Designing a minibinder against lumazine synthase

A phenylalanine stands out from one helix of the target, 6,7-dimethyl-8-ribityllumazine synthase 2, with histidines and charged residues around it and a largely polar loop nearby. What should a 90-residue minibinder offer such a surface? Every structure here is predicted, and every verdict on binding is computed from those structures rather than measured.

Target sequence: MDPPAIEHPRFAKPQRVAFVQACWHRDVVEEARIAFMKEAEARHLTHVDVFEVPGSFEIPLHAQILAKTRRYTAIVAAGLVVDGGIYRHEFVADTVIKALMDVQLRTEVPVFSAVLTPQQFHETEVHYDFFRRHFAIKGVEVAEACANTLLGLERLRGQVAAGIA

Starting binder: SNLDDIDFKNITLEEFKKYVDERSKKAIERFKKAGKMSEEAKKELSDLLDFPQSNYKTVFLESPTEAGLRNFLEFRDETLDKIHKKYFGR

The two are predicted to dock like this:
Amino acid sequence: MDPPAIEHPRFAKPQRVAFVQACWHRDVVEEARIAFMKEAEARHLTHVDVFEVPGSFEIPLHAQILAKTRRYTAIVAAGLVVDGGIYRHEFVADTVIKALMDVQLRTEVPVFSAVLTPQQFHETEVHYDFFRRHFAIKGVEVAEACANTLLGLERLRGQVAAGIA
Amino acid sequence: SNLDDIDFKNITLEEFKKYVDERSKKAIERFKKAGKMSEEAKKELSDLLDFPQSNYKTVFLESPTEAGLRNFLEFRDETLDKIHKKYFGR
Repeated sequence: MDPPAIEHPRFAKPQRVAFVQACWHRDVVEEARIAFMKEAEARHLTHVDVFEVPGSFEIPLHAQILAKTRRYTAIVAAGLVVDGGIYRHEFVADTVIKALMDVQLRTEVPVFSAVLTPQQFHETEVHYDFFRRHFAIKGVEVAEACANTLLGLERLRGQVAAGIA
Repeated sequence: SNLDDIDFKNITLEEFKKYVDERSKKAIERFKKAGKMSEEAKKELSDLLDFPQSNYKTVFLESPTEAGLRNFLEFRDETLDKIHKKYFGR
């Protein structure tokens, strides 16, 4: 007999996730999506649509467009922000993260970030190995955060609708 | 210290940096004892030591879980072992 599986809470209403991933360094970023999908399935997040964008700078606009459709109950962003473009790393990293928060607050659709902004990234096997592992860990973390936040929002929104909050 | 002794749930950024620094010191000592290094080995070690100094803060801020912080510390140990085996045969 297999050991008992972890039983995660189920949602009262259907959930639909938009996963927006950058193609810049796709081989490491995709590890977050792969790990997210596996953990999300265990947490009853089974409807996940994937959208690809050229780089992390393009994620916030796609997220906002998808949130405004009202078809998605959560958005997950994944990307790698490193030096090497026409903008300084600090500018792109700060701008992207702040814009994702703004989308969340403006649309009331929760946005979860696996957009990593390392101070140092070189195209070496050492760095690629680390970031593949790190993105996989981040994907699991984001799936947990997404599921738990959606459960909490169901409770809060139910309390608001009932006039309790 | 051993990774199993670290209280990742309650670690501060300052304490995390302290563990990063300790492991850098041990790595330098280990490779000094191993003998003469090729230029390729020196570059790989230098890159490995620079990586945690540059990235510990963003890793701590972006993934402050036991899984994320443990992986950061373990990655360097594993990579040091690979470099040591590659250039010194064990």

That phenylalanine is the target's F130, and at the start the binder's F51, V59, F72 and F75 gather around it. From binder helix 2, S54, N55 and E62 reach the target loop running from T117 to Q120. The binder loop that follows meets target E141, and helix 3 lies along target V126, D129, R133 and I137. Each mutant is made from, and judged against, the current lead, which is initially this design.

1. What happens with E62Y, which puts an aromatic ring on binder helix 2? Prediction: the mutation is computed to be strongly unfavorable. The glutamate rests against target L116 and hydrogen-bonds to both the side chain and backbone of T117, while its own backbone bonds to K138. Tyrosine exchanges all this for contact with target I97. Binder S63 and N71 find hydrogen bonds to target H134, which apparently cannot make up the loss.

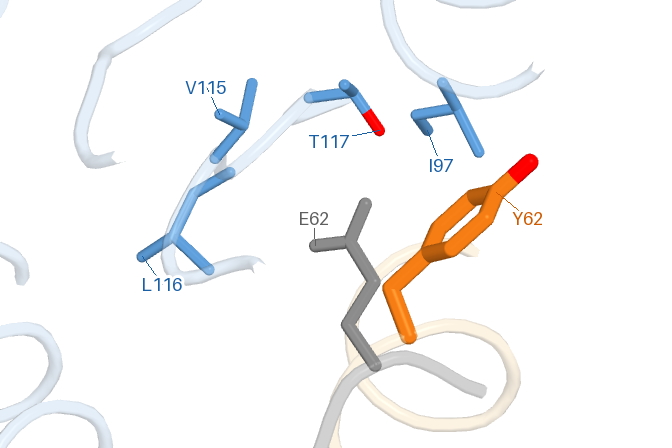
E62Y near target I97, L116 and T117, with the old side chain gray, the new one orange and target residues blue. Here and below, any dashes link polar atoms that lie close in one sampled model; the text counts only contacts that most of the models share.

2. How does N55H+A67Q fare, changing helices 2 and 3 together? Prediction: this pair is computed to be unfavorable. Binder N55 hydrogen-bonds to the target backbone at Q119 and Q120, whereas histidine turns to H127 and F131, and binder F51 loses its contact with F131. Position 67 only grazes the target in either form. Leaving the loop is the likelier cost, though the mutations are not tested separately.

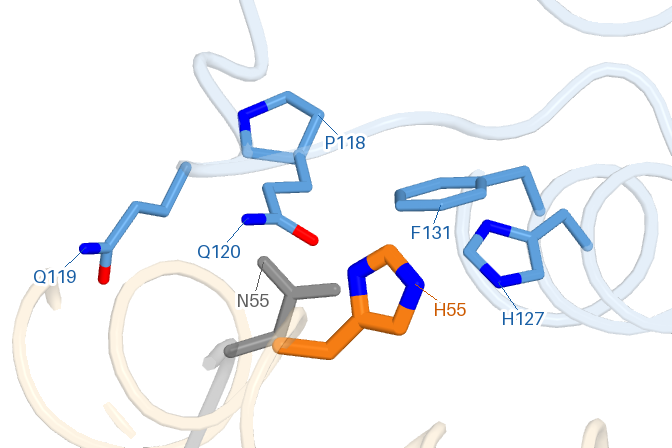
N55H beside target Q119, Q120, H127 and F131.

3. What if V59A+E62D shortens two side chains on helix 2? Prediction: the result is computed to be unfavorable. Alanine gives up the valine's contact with target F130. Aspartate still engages target L116 and T117, but the backbone hydrogen bond to K138 disappears. Either loss, or both, could be responsible.

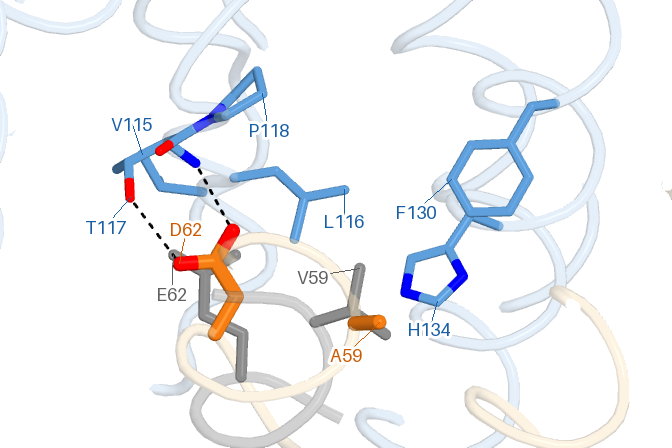
V59A+E62D with target L116, T117, F130 and H134.

4. And E62L, which keeps roughly the size but removes the charge? Prediction: leucine is computed to be highly unfavorable. The mutant cannot be placed on the target with confidence, so there are no new contacts to interpret. A hydrocarbon side chain cannot accept the hydrogen bonds that target T117 offers the glutamate, which may be why.

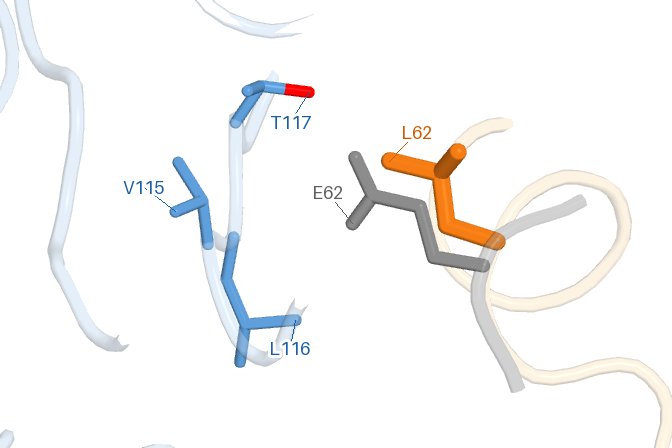
E62L with target V115, L116 and T117.

5. What does reversing the charge with E62R do? Prediction: the reversal is computed to be unfavorable. Arginine still hydrogen-bonds to target T117, but loses that residue's backbone along with L116 and K138. Other contacts slip too, including the bond from binder S63 to target E141. Arginine's side chain donates hydrogen bonds, and this spot seems to prefer an acceptor.

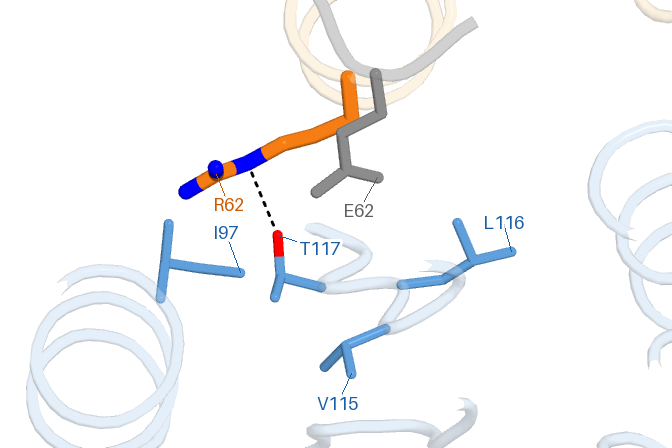
E62R near target I97, L116 and T117.

6. Over on helix 3, what follows from F75L? Prediction: the smaller side chain is computed to be unfavorable. Phenylalanine spans target V126, D129 and F130, while leucine misses V126. Binder T79 also parts from V126, and N71 loses its hydrogen bond to target R133. The ring's reach probably helps seat this helix.

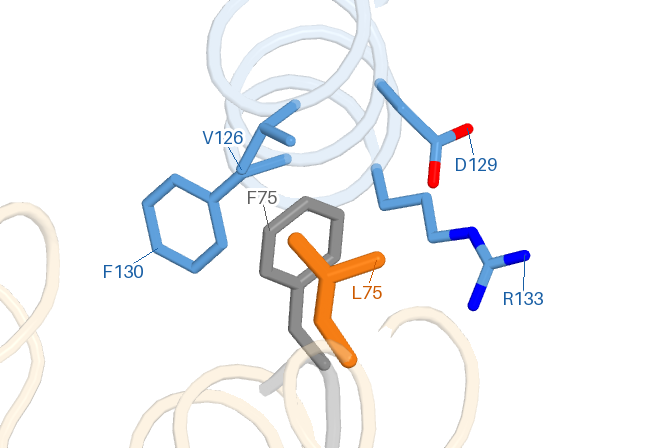
F75L facing target V126, D129, F130 and R133.

7. How does a small polar residue do in E62S? Prediction: serine is computed to be unfavorable. It retains the backbone bond to target K138 and gains one to H134, but lets go of L116 and T117. Binder T58 picks up contacts with target P118 and Q119. Polarity alone seems insufficient at 62 without glutamate's length and carboxylate.

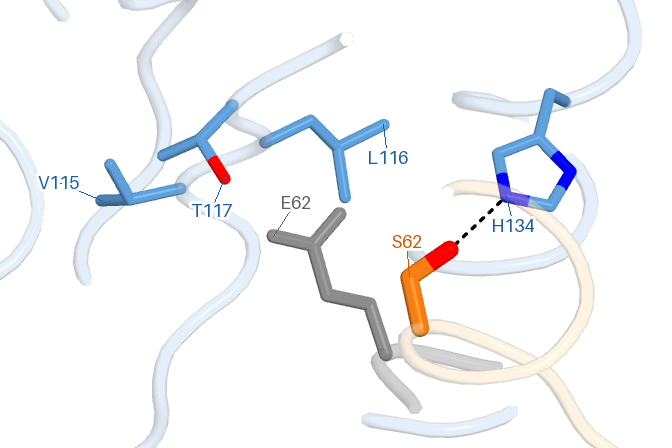
E62S with target L116, T117 and H134.

8. What about T65R, which places a positive charge in the binder loop near target E141? Prediction: this mutant is computed to be unfavorable. Threonine lies against E141 and hydrogen-bonds to it. Arginine forms no salt bridge, nor any lasting target contact, and binder S63 loses E141 as well. New bonds from binder D47 to target T124 and from binder K57 to target T117 apparently do not compensate. Nearby opposite charges need not pair.

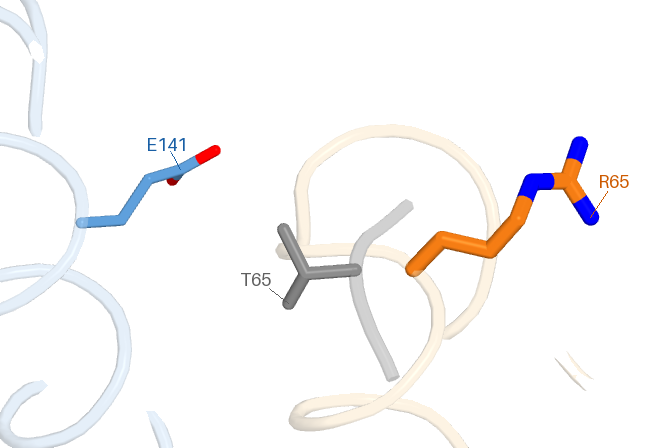
T65R and target E141.

9. Suppose N71F replaces an amide on helix 3 with a ring: what then? Prediction: the exchange is computed to be favorable, and this mutant becomes the current lead. Asparagine hydrogen-bonds to target R133 and touches both R133 and I137. Phenylalanine forfeits the bond but nestles among F130, R133, H134 and I137. Covering the nonpolar parts of these side chains is plausibly worth more than a bond that water could also supply. Binder D47 also gains a hydrogen bond to target H122.

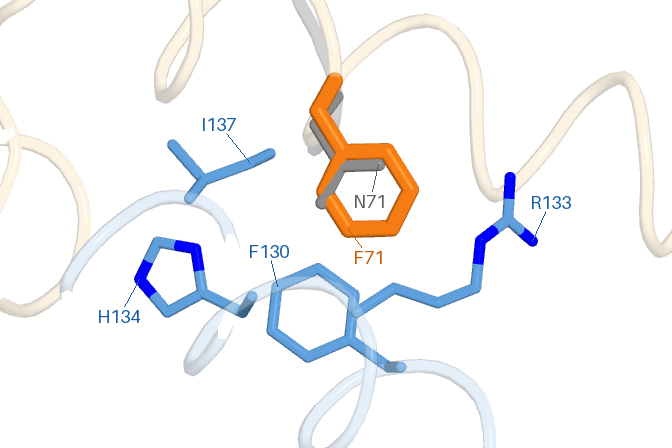
N71F among target F130, R133, H134 and I137.

10. With F71 in place, what does T58L bring to helix 2? Prediction: it is computed to be unfavorable. Threonine only brushes the target loop, whereas leucine presses on target T117, P118 and F131. Meanwhile binder N55 stops resting against target Q120. The added bulk may disturb that neighbor, although the contacts give no clear explanation.

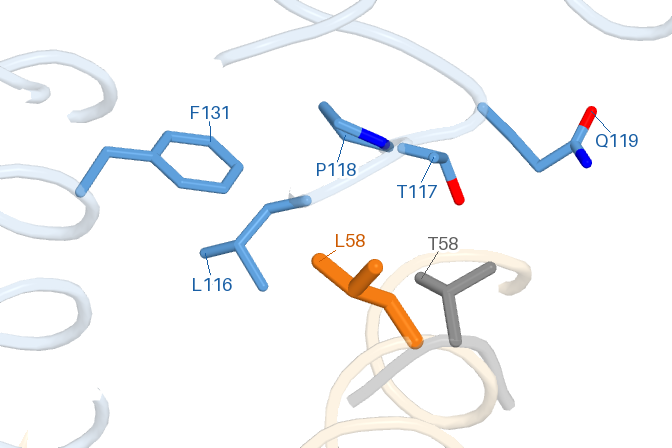
T58L beside target T117, P118, Q119 and F131.

11. What difference does one extra carbon make in V59I? Prediction: isoleucine is computed to be unfavorable. In the current lead, valine lightly touches target F130 and H134, and isoleucine merely skims F130. Elsewhere binder L48, K57 and T58 gain contacts while T79 loses target V126. These scattered shifts do not readily account for the result.

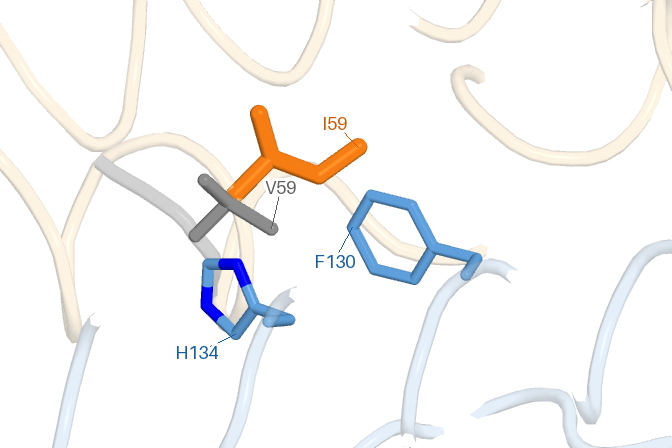
V59I near target F130 and H134.

12. How does N55T, one polar residue for another, turn out? Prediction: the effect is computed to be strongly unfavorable. Threonine leans on target F130 and abandons the backbone hydrogen bonds to Q119 and Q120. The earlier histidine mutant loses those same bonds, which suggests that asparagine's amide has a length and geometry that suit this loop.

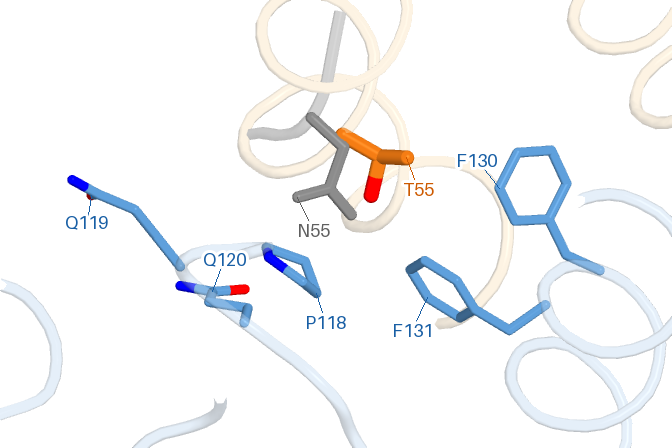
N55T with target Q119, Q120, F130 and F131.

13. What happens when E78M makes an acidic position on helix 3 neutral? Prediction: methionine is computed to be unfavorable. The glutamate forms a salt bridge with target R133, which methionine hardly touches. With no other contact changing, the missing charge pair is the natural explanation.

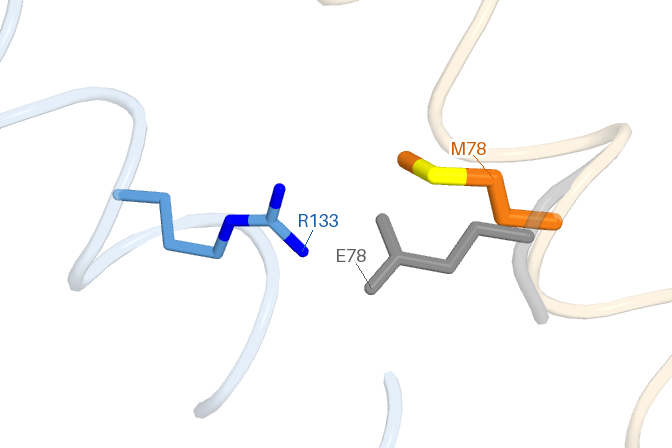
E78M opposite target R133.

14. What of G68S+F75H, which adds polar groups along helix 3? Prediction: the combination is computed to be favorable, and both mutations join N71F in the current lead. Serine hydrogen-bonds to target E141, which glycine scarcely reaches. Histidine keeps a ring against target V126 and F130 while bonding to D129 and the F130 backbone. Binder S63 switches from target E141 to K138, and D47 releases target H122. Either mutation could supply the benefit, as neither is tested alone.

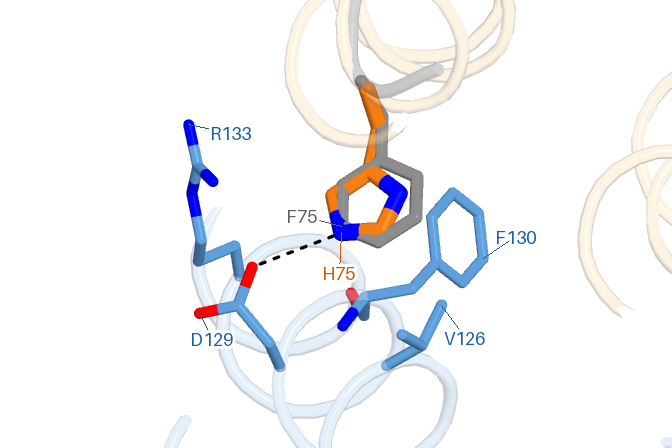
F75H facing target V126, D129, F130 and R133.

15. One turn further along helix 3, what does T79Q do? Prediction: glutamine is computed to be favorable and is carried into the current lead. Old and new side chains both rest on target V126, so the contacts leave the gain unexplained. Glutamine generally suits a helix better than the beta-branched threonine does, which might contribute.

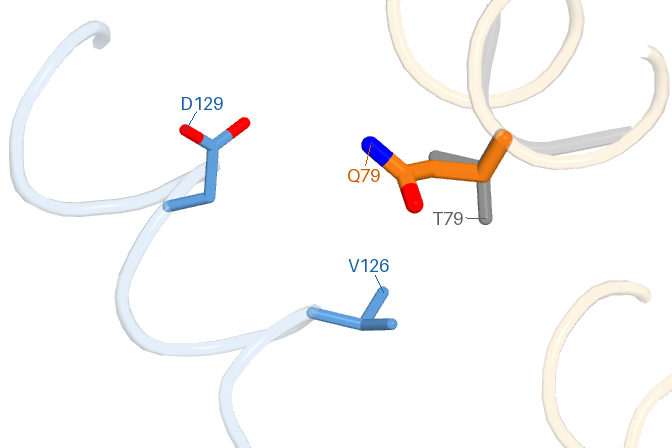
T79Q beside target V126 and D129.

16. How does E78W fare, offering target R133 a large aromatic face? Prediction: this mutant is computed to be very unfavorable. Tryptophan does lie against the arginine, but the salt bridge is gone. Although aromatic rings often pair well with arginine, such contact seems a poor substitute for the negative charge here.

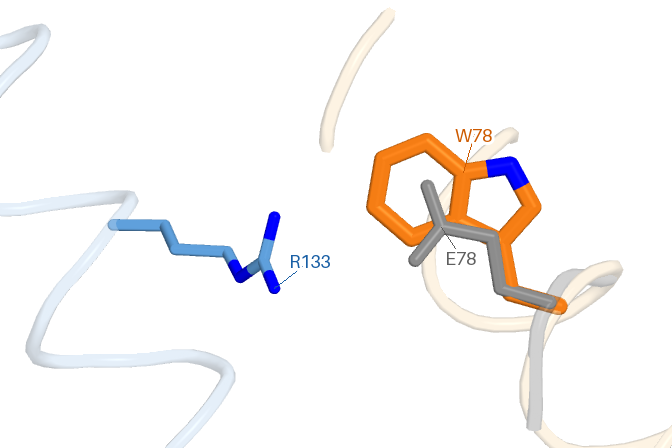
E78W and target R133.

17. What comes of altering neighboring rings with F71L+F72Y? Prediction: together they are computed to be strongly unfavorable. Leucine still meets target F130, R133, H134 and I137, and tyrosine still meets F130. Binder S63 loses its bond to target K138, while some packing is gained elsewhere. So large a drop is hard to read from these contacts. A looser fit at 71 or an awkwardly buried hydroxyl at 72 is possible, but neither is isolated.

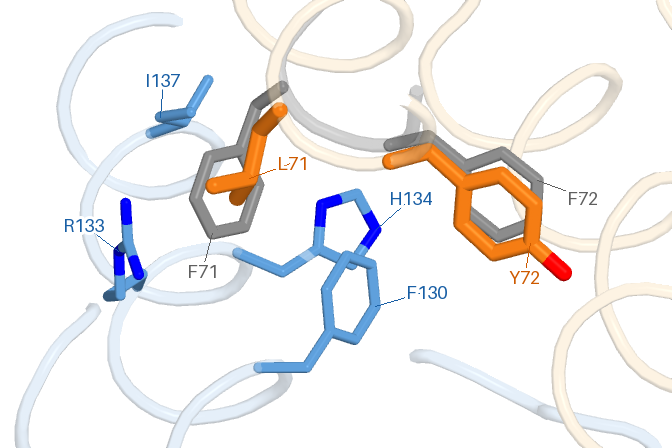
F71L+F72Y among target F130, R133, H134 and I137.

18. What if E78D keeps the charge and shortens the side chain? Prediction: the shortening is computed to be highly unfavorable. Aspartate loses the salt bridge to target R133 and finds no stable partner, and binder Q79 comes away from target V126. Taken with methionine and tryptophan, this suggests that position 78 needs both a negative charge and the length to deliver it.

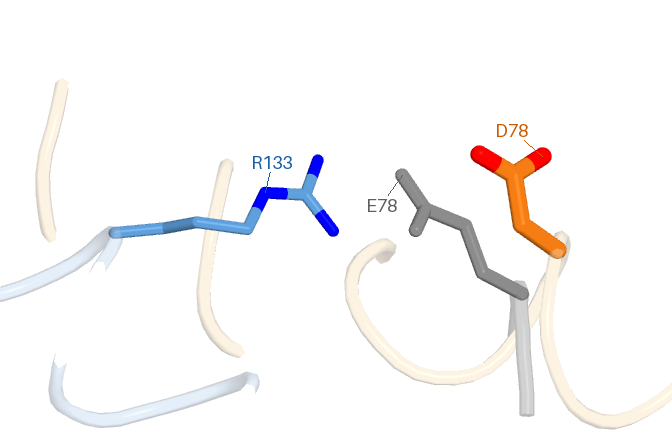
E78D near target R133.

The best design overall is mutant 15, which carries G68S+N71F+F75H+T79Q. Relative to the start it is computed to be strongly favorable, and its interface is predicted with confidence.

Final binder: SNLDDIDFKNITLEEFKKYVDERSKKAIERFKKAGKMSEEAKKELSDLLDFPQSNYKTVFLESPTEASLRFFLEHRDEQLDKIHKKYFGR

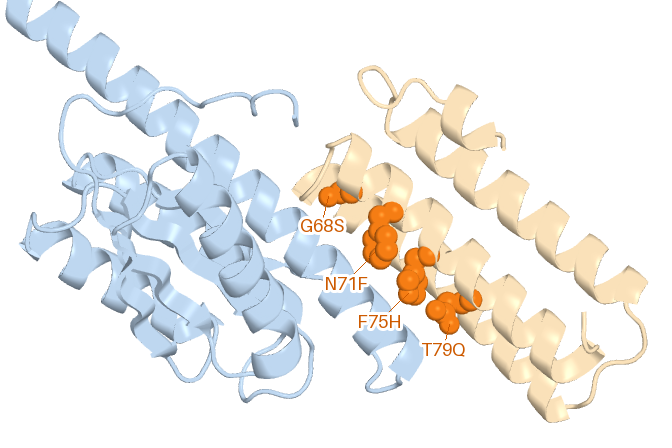
The whole final complex, with the target pale blue, the binder pale orange and the side chains that differ from the start as orange spheres.

So what does this target want from a binder? At the center, the predictions favor aromatic rings around target F130: binder F51, F72 and F71, the last also covering target R133, H134 and I137. At binder position 75 they favor a ring over leucine, with histidine, introduced alongside S68, adding a hydrogen bond to target D129. Next to target V126, they prefer glutamine to threonine at binder position 79.

Around that center, the predictions favor polar side chains of particular lengths: asparagine at 55 for the target backbone at Q119 and Q120, glutamate at 62 for target T117, and glutamate at 78 for target R133. Small hydroxyl residues complete the modelled rim, with binder S54 at target Q120, S63 at K138, and T65 and S68 at E141.

The predictions argue against replacing binder N55, E62 or E78, even with close chemical relatives, and against leucine at 58, isoleucine at 59, arginine at 65 or the pair F71L+F72Y. They favor broader coverage of the target helix around F130 with those polar anchors left in place.